# Minibinder replacements at the surface of a DsrE family protein

The binder covers a mostly helical surface of a DsrE family protein from Hyphomicrobiales. One stretch of this surface presents proline, alanine and tyrosine side chains among charged ones, and a second sets an isoleucine among aspartates, a lysine and an arginine. All structures here are computed, and every statement about binding derives from a predicted score for the interface, not from a measurement.

Target sequence: MNDPLTHNRYSKSGEQRVVYHNNGAYINAAPPETKAYMAALLTSLTNHVQALSAGCESKLAFTIRVVCHGAGLDLFQIAEADDILKKRFDNLCEQGVRFLACANTMRARNLEIKNLYRLSEDDVVPSGVAELAYLQIQGFAYIHL

Starting minibinder, 93 residues: SGRYHAALAQQKADLDEAKALIAETTNQYYKDKMELLYNYMQEQRGSYKDELSKLENGEGDPDELRKEMQQIEDEFDDALALIKKLYREAMAQ

The binder meets the target with helices 2 and 3. Each trial makes one or two replacements in the incumbent, the best design so far, and is compared with it.

## Helix 2 at target Tyr26, and contacts on helix 3

Trial 1 makes the replacement K33R on helix 2, where the binder's lysine hydrogen-bonds to target Tyr26 and rests against it. The variant scores far above the start and becomes the incumbent. Arg33 still lies against Tyr26 and trades the hydrogen bond for a salt bridge to target Glu33, while binder Leu36 also reaches Tyr26. The broad, charged guanidinium group probably suits a site with both an aromatic ring and a carboxylate.

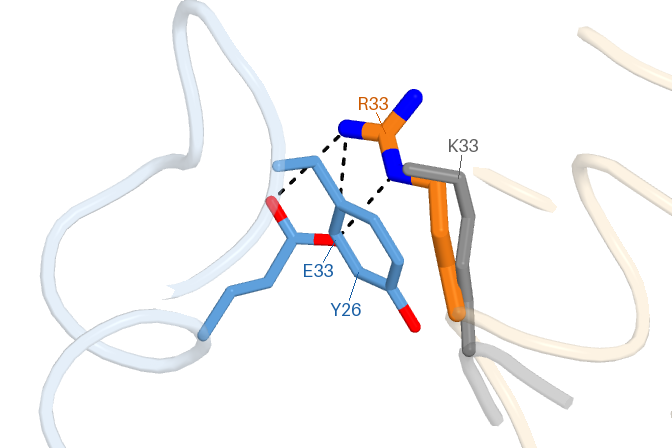
K33R beside target Tyr26 and Glu33, with the old side chain in gray, the new one in orange and target residues in blue. Each close-up shows one of several predicted models, with close polar atoms joined by dashes; the text goes by what most predictions agree on, which may be fewer bonds.

Trial 2 combines R33N with E75K. Binder Arg33 engages target Tyr26 and Glu33, and Glu75 on helix 3 pairs with target Lys35 near the like-charged Asp82. The combination is computed to be strongly unfavorable. No reliable binding geometry emerges; either lost salt bridge could contribute, and the two effects cannot be separated.

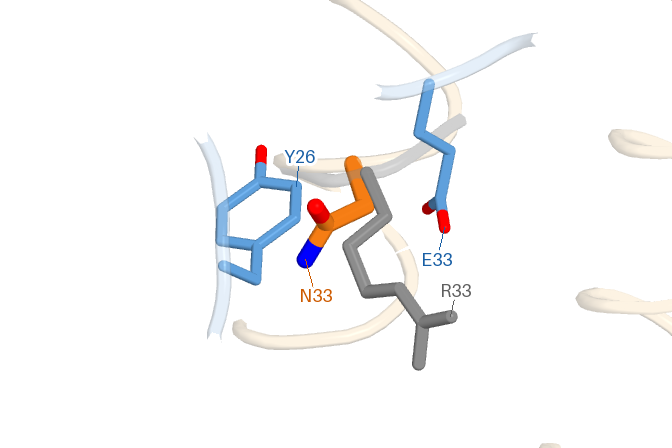
R33N overlaid on the incumbent's pose, with target Tyr26 and Glu33.

In trial 3, R33T alone replaces the arginine that contacts target Tyr26 and Glu33. This design scores far below the incumbent, and its position on the target is uncertain. Threonine is neutral and short, so it presumably can neither pair with the carboxylate nor cover the ring.

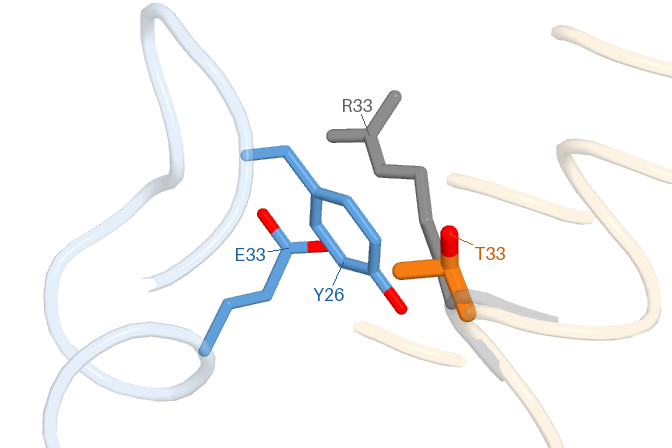
R33T superimposed on the incumbent's pose near target Tyr26 and Glu33.

## Packing contacts on both helices

Trial 4 introduces I72D on helix 3, at an isoleucine that lies against target Ile84. The replacement is computed to be highly unfavorable. Asp72 finds no lasting partner, and the binder also loses the hydrogen bond from Glu43 to target Thr43 and the salt bridge from Glu68 to target Lys87. A carboxylate is probably costly beside a nonpolar side chain that directly follows two target aspartates.

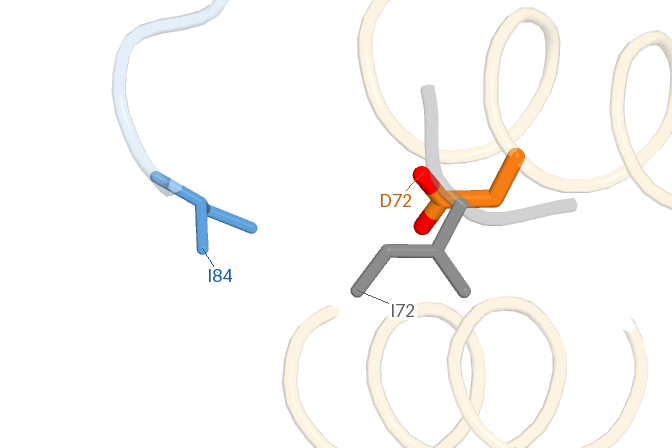
I72D shown with target Ile84.

Two packing residues change in trial 5, through Y40I and L82Y. Binder Tyr40 covers target Lys35, Ala36 and Ala39, while binder Leu82 meets Ala30, Pro32 and Glu33. The pair scores far below the incumbent and yields no dependable model of the complex. Isoleucine may cover too little or tyrosine may crowd its site, but this trial cannot say which.

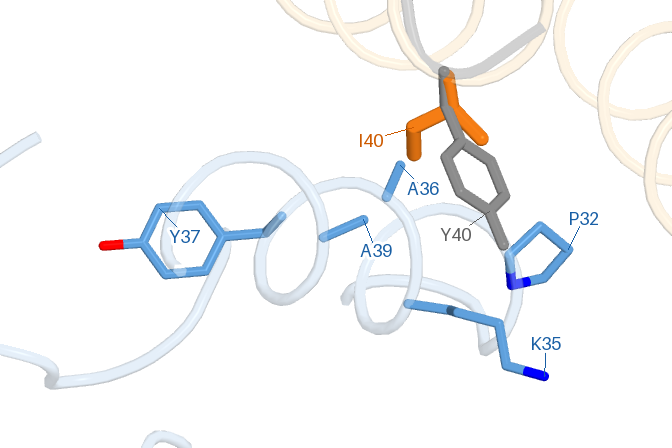
Y40I laid over the incumbent's pose, with target Pro32, Lys35, Ala36, Tyr37 and Ala39.

## The Tyr26 and Glu33 site of the target

Trial 6 tests R33L, exchanging the arginine at target Tyr26 and Glu33 for an aliphatic side chain. The result is computed to be very unfavorable, and the binder cannot be placed with confidence. Leucine could in principle touch a ring, but it offers nothing to a carboxylate, which may explain the loss.

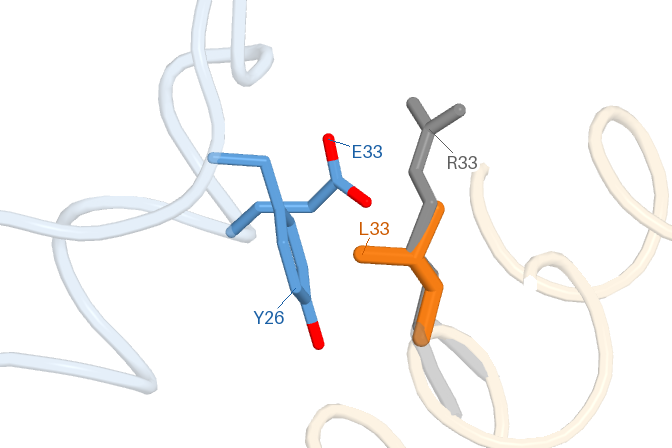
R33L in the incumbent's pose, next to target Tyr26 and Glu33.

With R33F, trial 7 puts an aromatic ring where the arginine meets the same two target residues. It scores far below the incumbent. The docking is again unresolved, suggesting that a large, flat side chain is insufficient here without a positive charge.

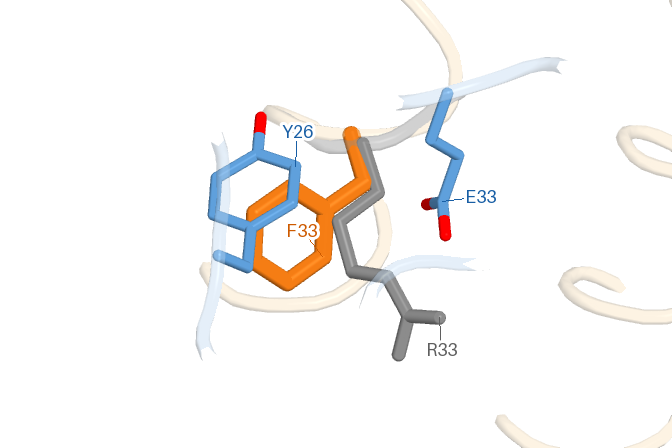
R33F mapped onto the incumbent's pose, with target Tyr26 and Glu33.

## From target Pro32 across to Arg88

Trial 8 makes Y40V alone, at the binder tyrosine that spans target Lys35, Ala36 and Ala39. Valine is computed to be strongly unfavorable, leaving no trustworthy arrangement of the chains. The small alanines likely leave a shallow surface that a ring can fill and a short, branched side chain cannot, a reading also consistent with the Y40I variant.

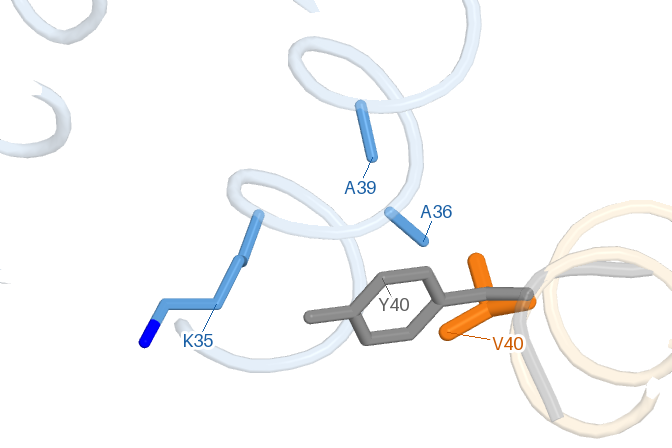
Y40V overlaid on the incumbent's pose beside target Lys35, Ala36 and Ala39.

Trial 9 joins E43I to E75K. Binder Glu43 contacts target Thr43 and Arg88, and binder Glu75 forms a salt bridge with Lys35. Together the replacements score far below the incumbent, with no settled binding mode. Removing two acids and adding a lysine may suit these basic target residues poorly. E75K also appears in trial 2, but neither trial isolates it.

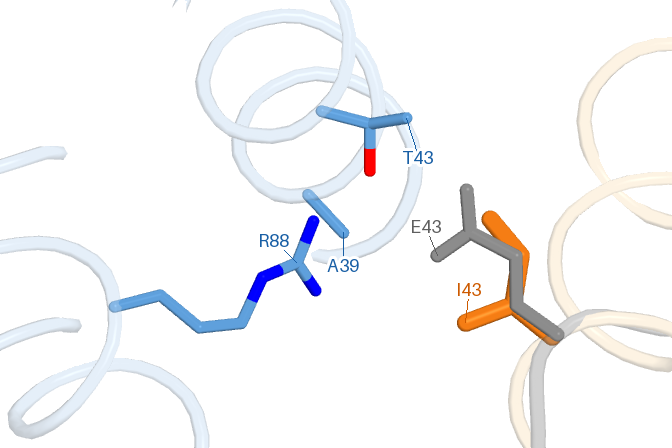
E43I superimposed on the incumbent's pose, with target Ala39, Thr43 and Arg88.

In trial 10, L82K places a charge at the helix 3 leucine that touches target Ala30, Pro32 and Glu33. The change is computed to be highly unfavorable, and the modelled complex is too uncertain to show contacts. Although Glu33 could offer lysine a partner, the site appears to depend more on compact nonpolar packing.

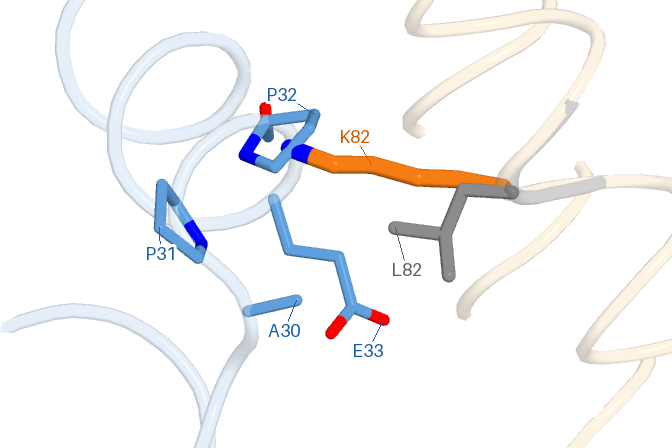
L82K set in the incumbent's pose, with target Ala30, Pro31, Pro32 and Glu33.

Trial 11 applies E75P to the glutamate that pairs with target Lys35 and sits near Asp82. The variant scores about level with the incumbent and is not carried forward. Pro75 only grazes Lys35, and binder Gln71 moves its hydrogen bond from target Asp82 to Asp83. Proline usually strains a helix, but relief of repulsion from Asp82 may offset both that cost and the lost salt bridge.

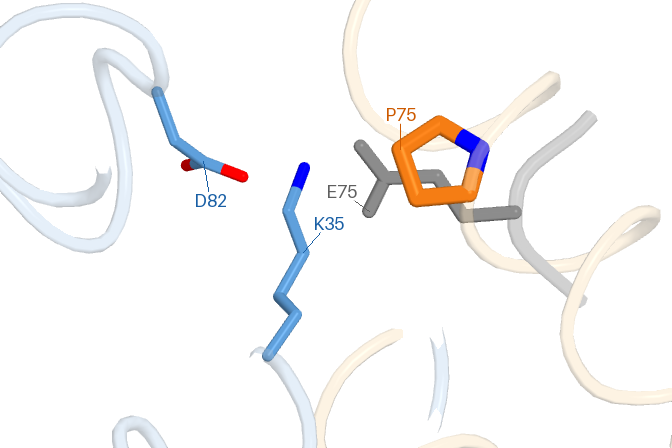
E75P shown with target Lys35 and Asp82.

Trial 12 pairs S47D with E75Y. Ser47 on helix 2 has no consistent target contact, whereas binder Glu75 lies by target Lys35 and Asp82. This design scores above the incumbent, and both replacements are kept. Asp47 forms a salt bridge with target Arg88. Tyr75 rests on target Pro32 and Lys35 and hydrogen-bonds to the Pro32 backbone, while binder Glu68 gains contact with Asp83. Either the new charge pair or the added packing could account for the gain.

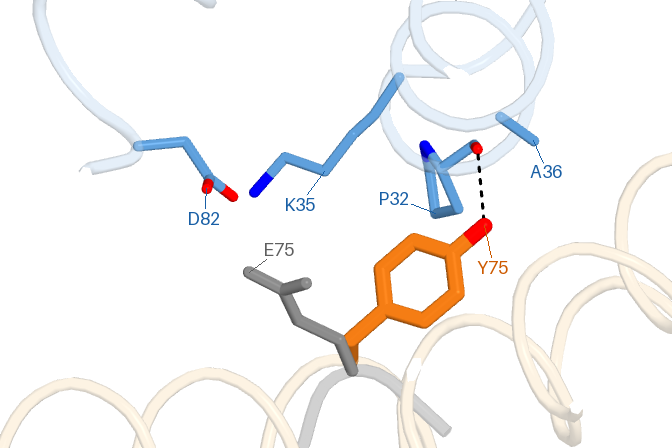
E75Y among target Pro32, Lys35, Ala36 and Asp82.

## The surface around target Ala36

Trial 13 makes R33Y and L37Q on helix 2, where Arg33 meets target Tyr26 and Glu33, and Leu37 lies against Pro32 and Glu33. The double replacement is computed to be strongly unfavorable, with no credible placement of the binder. Losing arginine could suffice, given the single replacements at that position, so the effect of the more polar glutamine remains unknown.

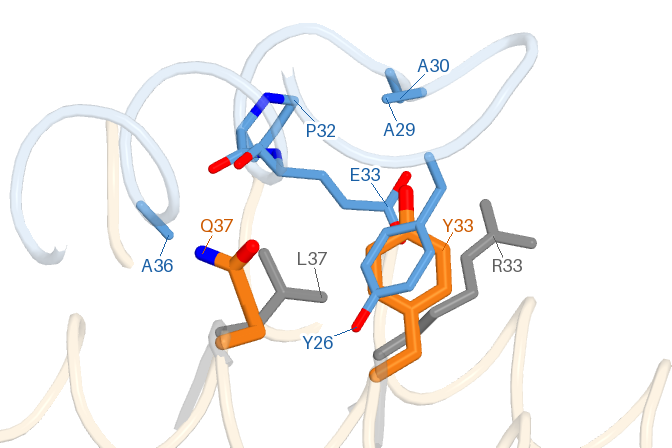
R33Y and L37Q overlaid on the incumbent's pose, with target Tyr26, Ala29, Ala30, Pro32, Glu33 and Ala36.

L36F and E68S come together in trial 14. Binder Leu36 sits against target Ala36 and Tyr37, while binder Glu68 touches Asp83 and Ile84 and pairs with Lys87. The variant scores far below the incumbent, and its contacts cannot be reliably assigned. Phenylalanine may be too bulky, or serine too small to maintain packing.

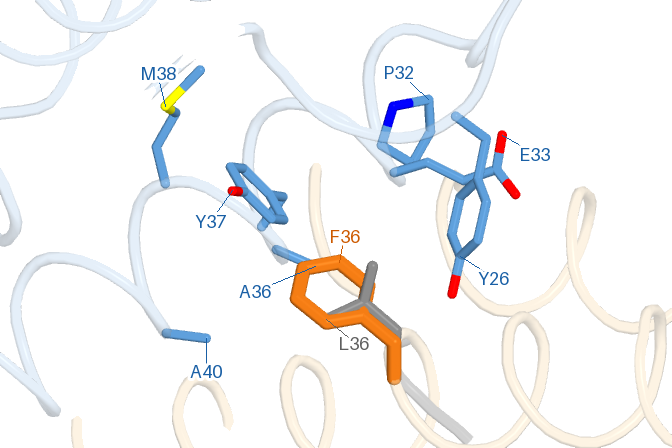
L36F laid onto the incumbent's pose, with target residues including Tyr26, Glu33, Ala36 and Tyr37.

Trial 15 changes only the leucine at target Ala36 and Tyr37, through L36Y. This replacement is computed to be very unfavorable and gives no well-defined complex. The space against the target helix probably fits leucine but not a larger, rigid ring, which would also fit the outcome of the L36F variant.

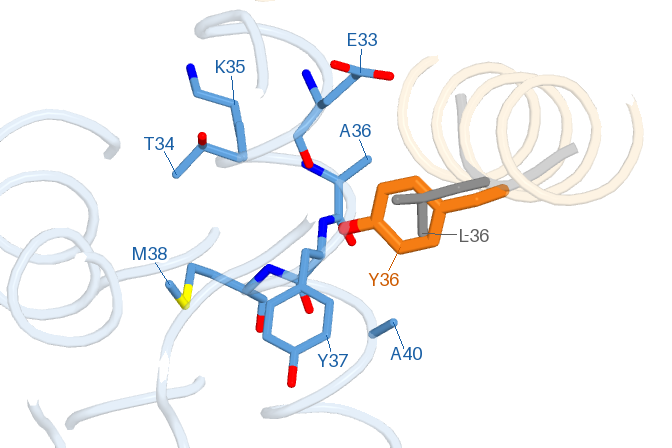
L36Y superimposed on the incumbent's pose, with target Glu33 through Met38 and Ala40.

In trial 16, Y75A removes the ring that covers target Pro32 and Lys35, along with its backbone hydrogen bond. The design scores roughly even with the incumbent, which retains Tyr75. Ala75 makes only marginal contact with Lys35, but binder Gln71 now lies against target Asp83 and hydrogen-bonds to its side chain and backbone. Those contacts may compensate, or Asp47 may supply much of the gain in trial 12.

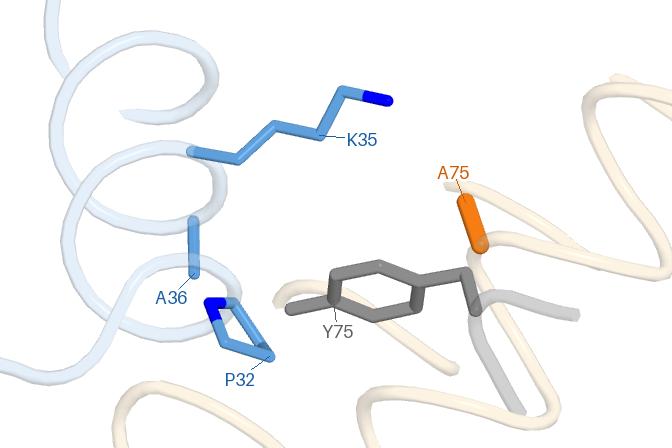
Y75A beside target Pro32, Lys35 and Ala36.

## The flanks at target Tyr26 and Ile84

Trial 17 combines R33S, at the arginine contacting target Tyr26 and Glu33, with E51D, at a helix 2 glutamate that just brushes target Ile84. The pair scores far below the incumbent, and the binder's orientation is left in doubt. Loss of arginine is the likelier cause in view of earlier trials, although E51D is not tested alone.

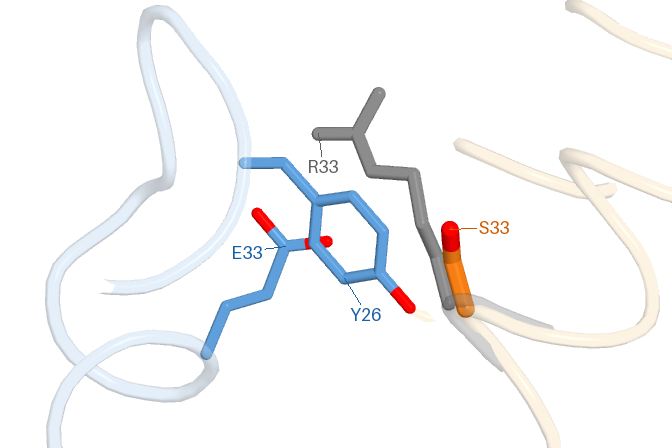
R33S placed in the incumbent's pose, with target Tyr26 and Glu33.

Trial 18 makes E68N on helix 3. The glutamate forms a salt bridge with target Lys87 and touches Ile84, but also presses against the negatively charged Asp83. The replacement is computed to be favorable and is carried forward. Asn68 keeps only the Ile84 contact. Binder Glu51 now packs against Ile84 while Ile72 ceases to, and binder Glu64 approaches Asp83. Removing a charge directly beside Asp83 plausibly outweighs the lost salt bridge, although the repacking may also contribute.

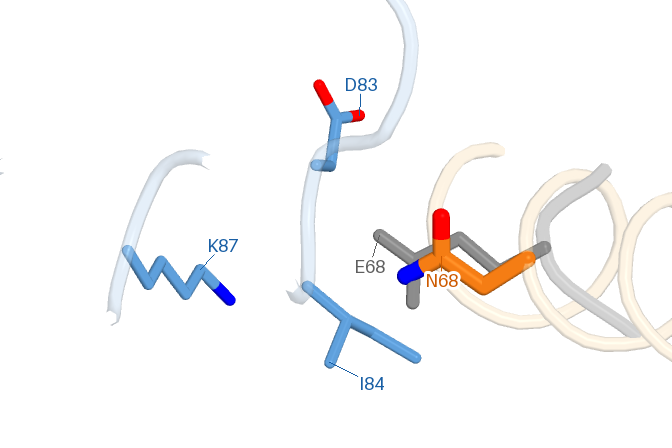
E68N with target Asp83, Ile84 and Lys87.

## The whole interface

The best design overall carries K33R, S47D, E68N and E75Y. It scores far above the start, and its interface is predicted with confidence.

Final sequence: SGRYHAALAQQKADLDEAKALIAETTNQYYKDRMELLYNYMQEQRGDYKDELSKLENGEGDPDELRKNMQQIEDYFDDALALIKKLYREAMAQ

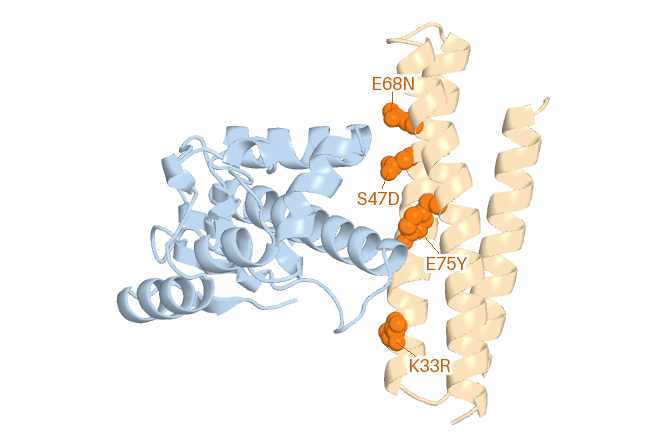
The final complex, with the target in pale blue, the binder in pale orange and the side chains that differ from the start as orange spheres.

On helix 2, the predictions favor arginine at binder position 33, where one side chain serves both target Tyr26 and Glu33. Lysine, threonine, leucine and phenylalanine all score far below it. They also favor leucine over tyrosine at position 36, against target Ala36 and Tyr37, and tyrosine over valine at position 40, across Lys35, Ala36 and Ala39. Binder Leu37 packs against target Pro32, and the acids at positions 43 and 47 pair with target Arg88, although none of these three positions is changed alone.

On helix 3, the predictions favor leucine at position 82 beside target Pro32, isoleucine at 72, and neutral asparagine at 68 beside target Ile84. Position 75 is more permissive, accepting proline or alanine with little computed change, though both double variants with lysine there score poorly. The main things to avoid for predicted binding are the loss of Arg33, a bulky ring at position 36, a short branched side chain at 40, and charges in place of nonpolar residues, such as aspartate at 72 or lysine at 82.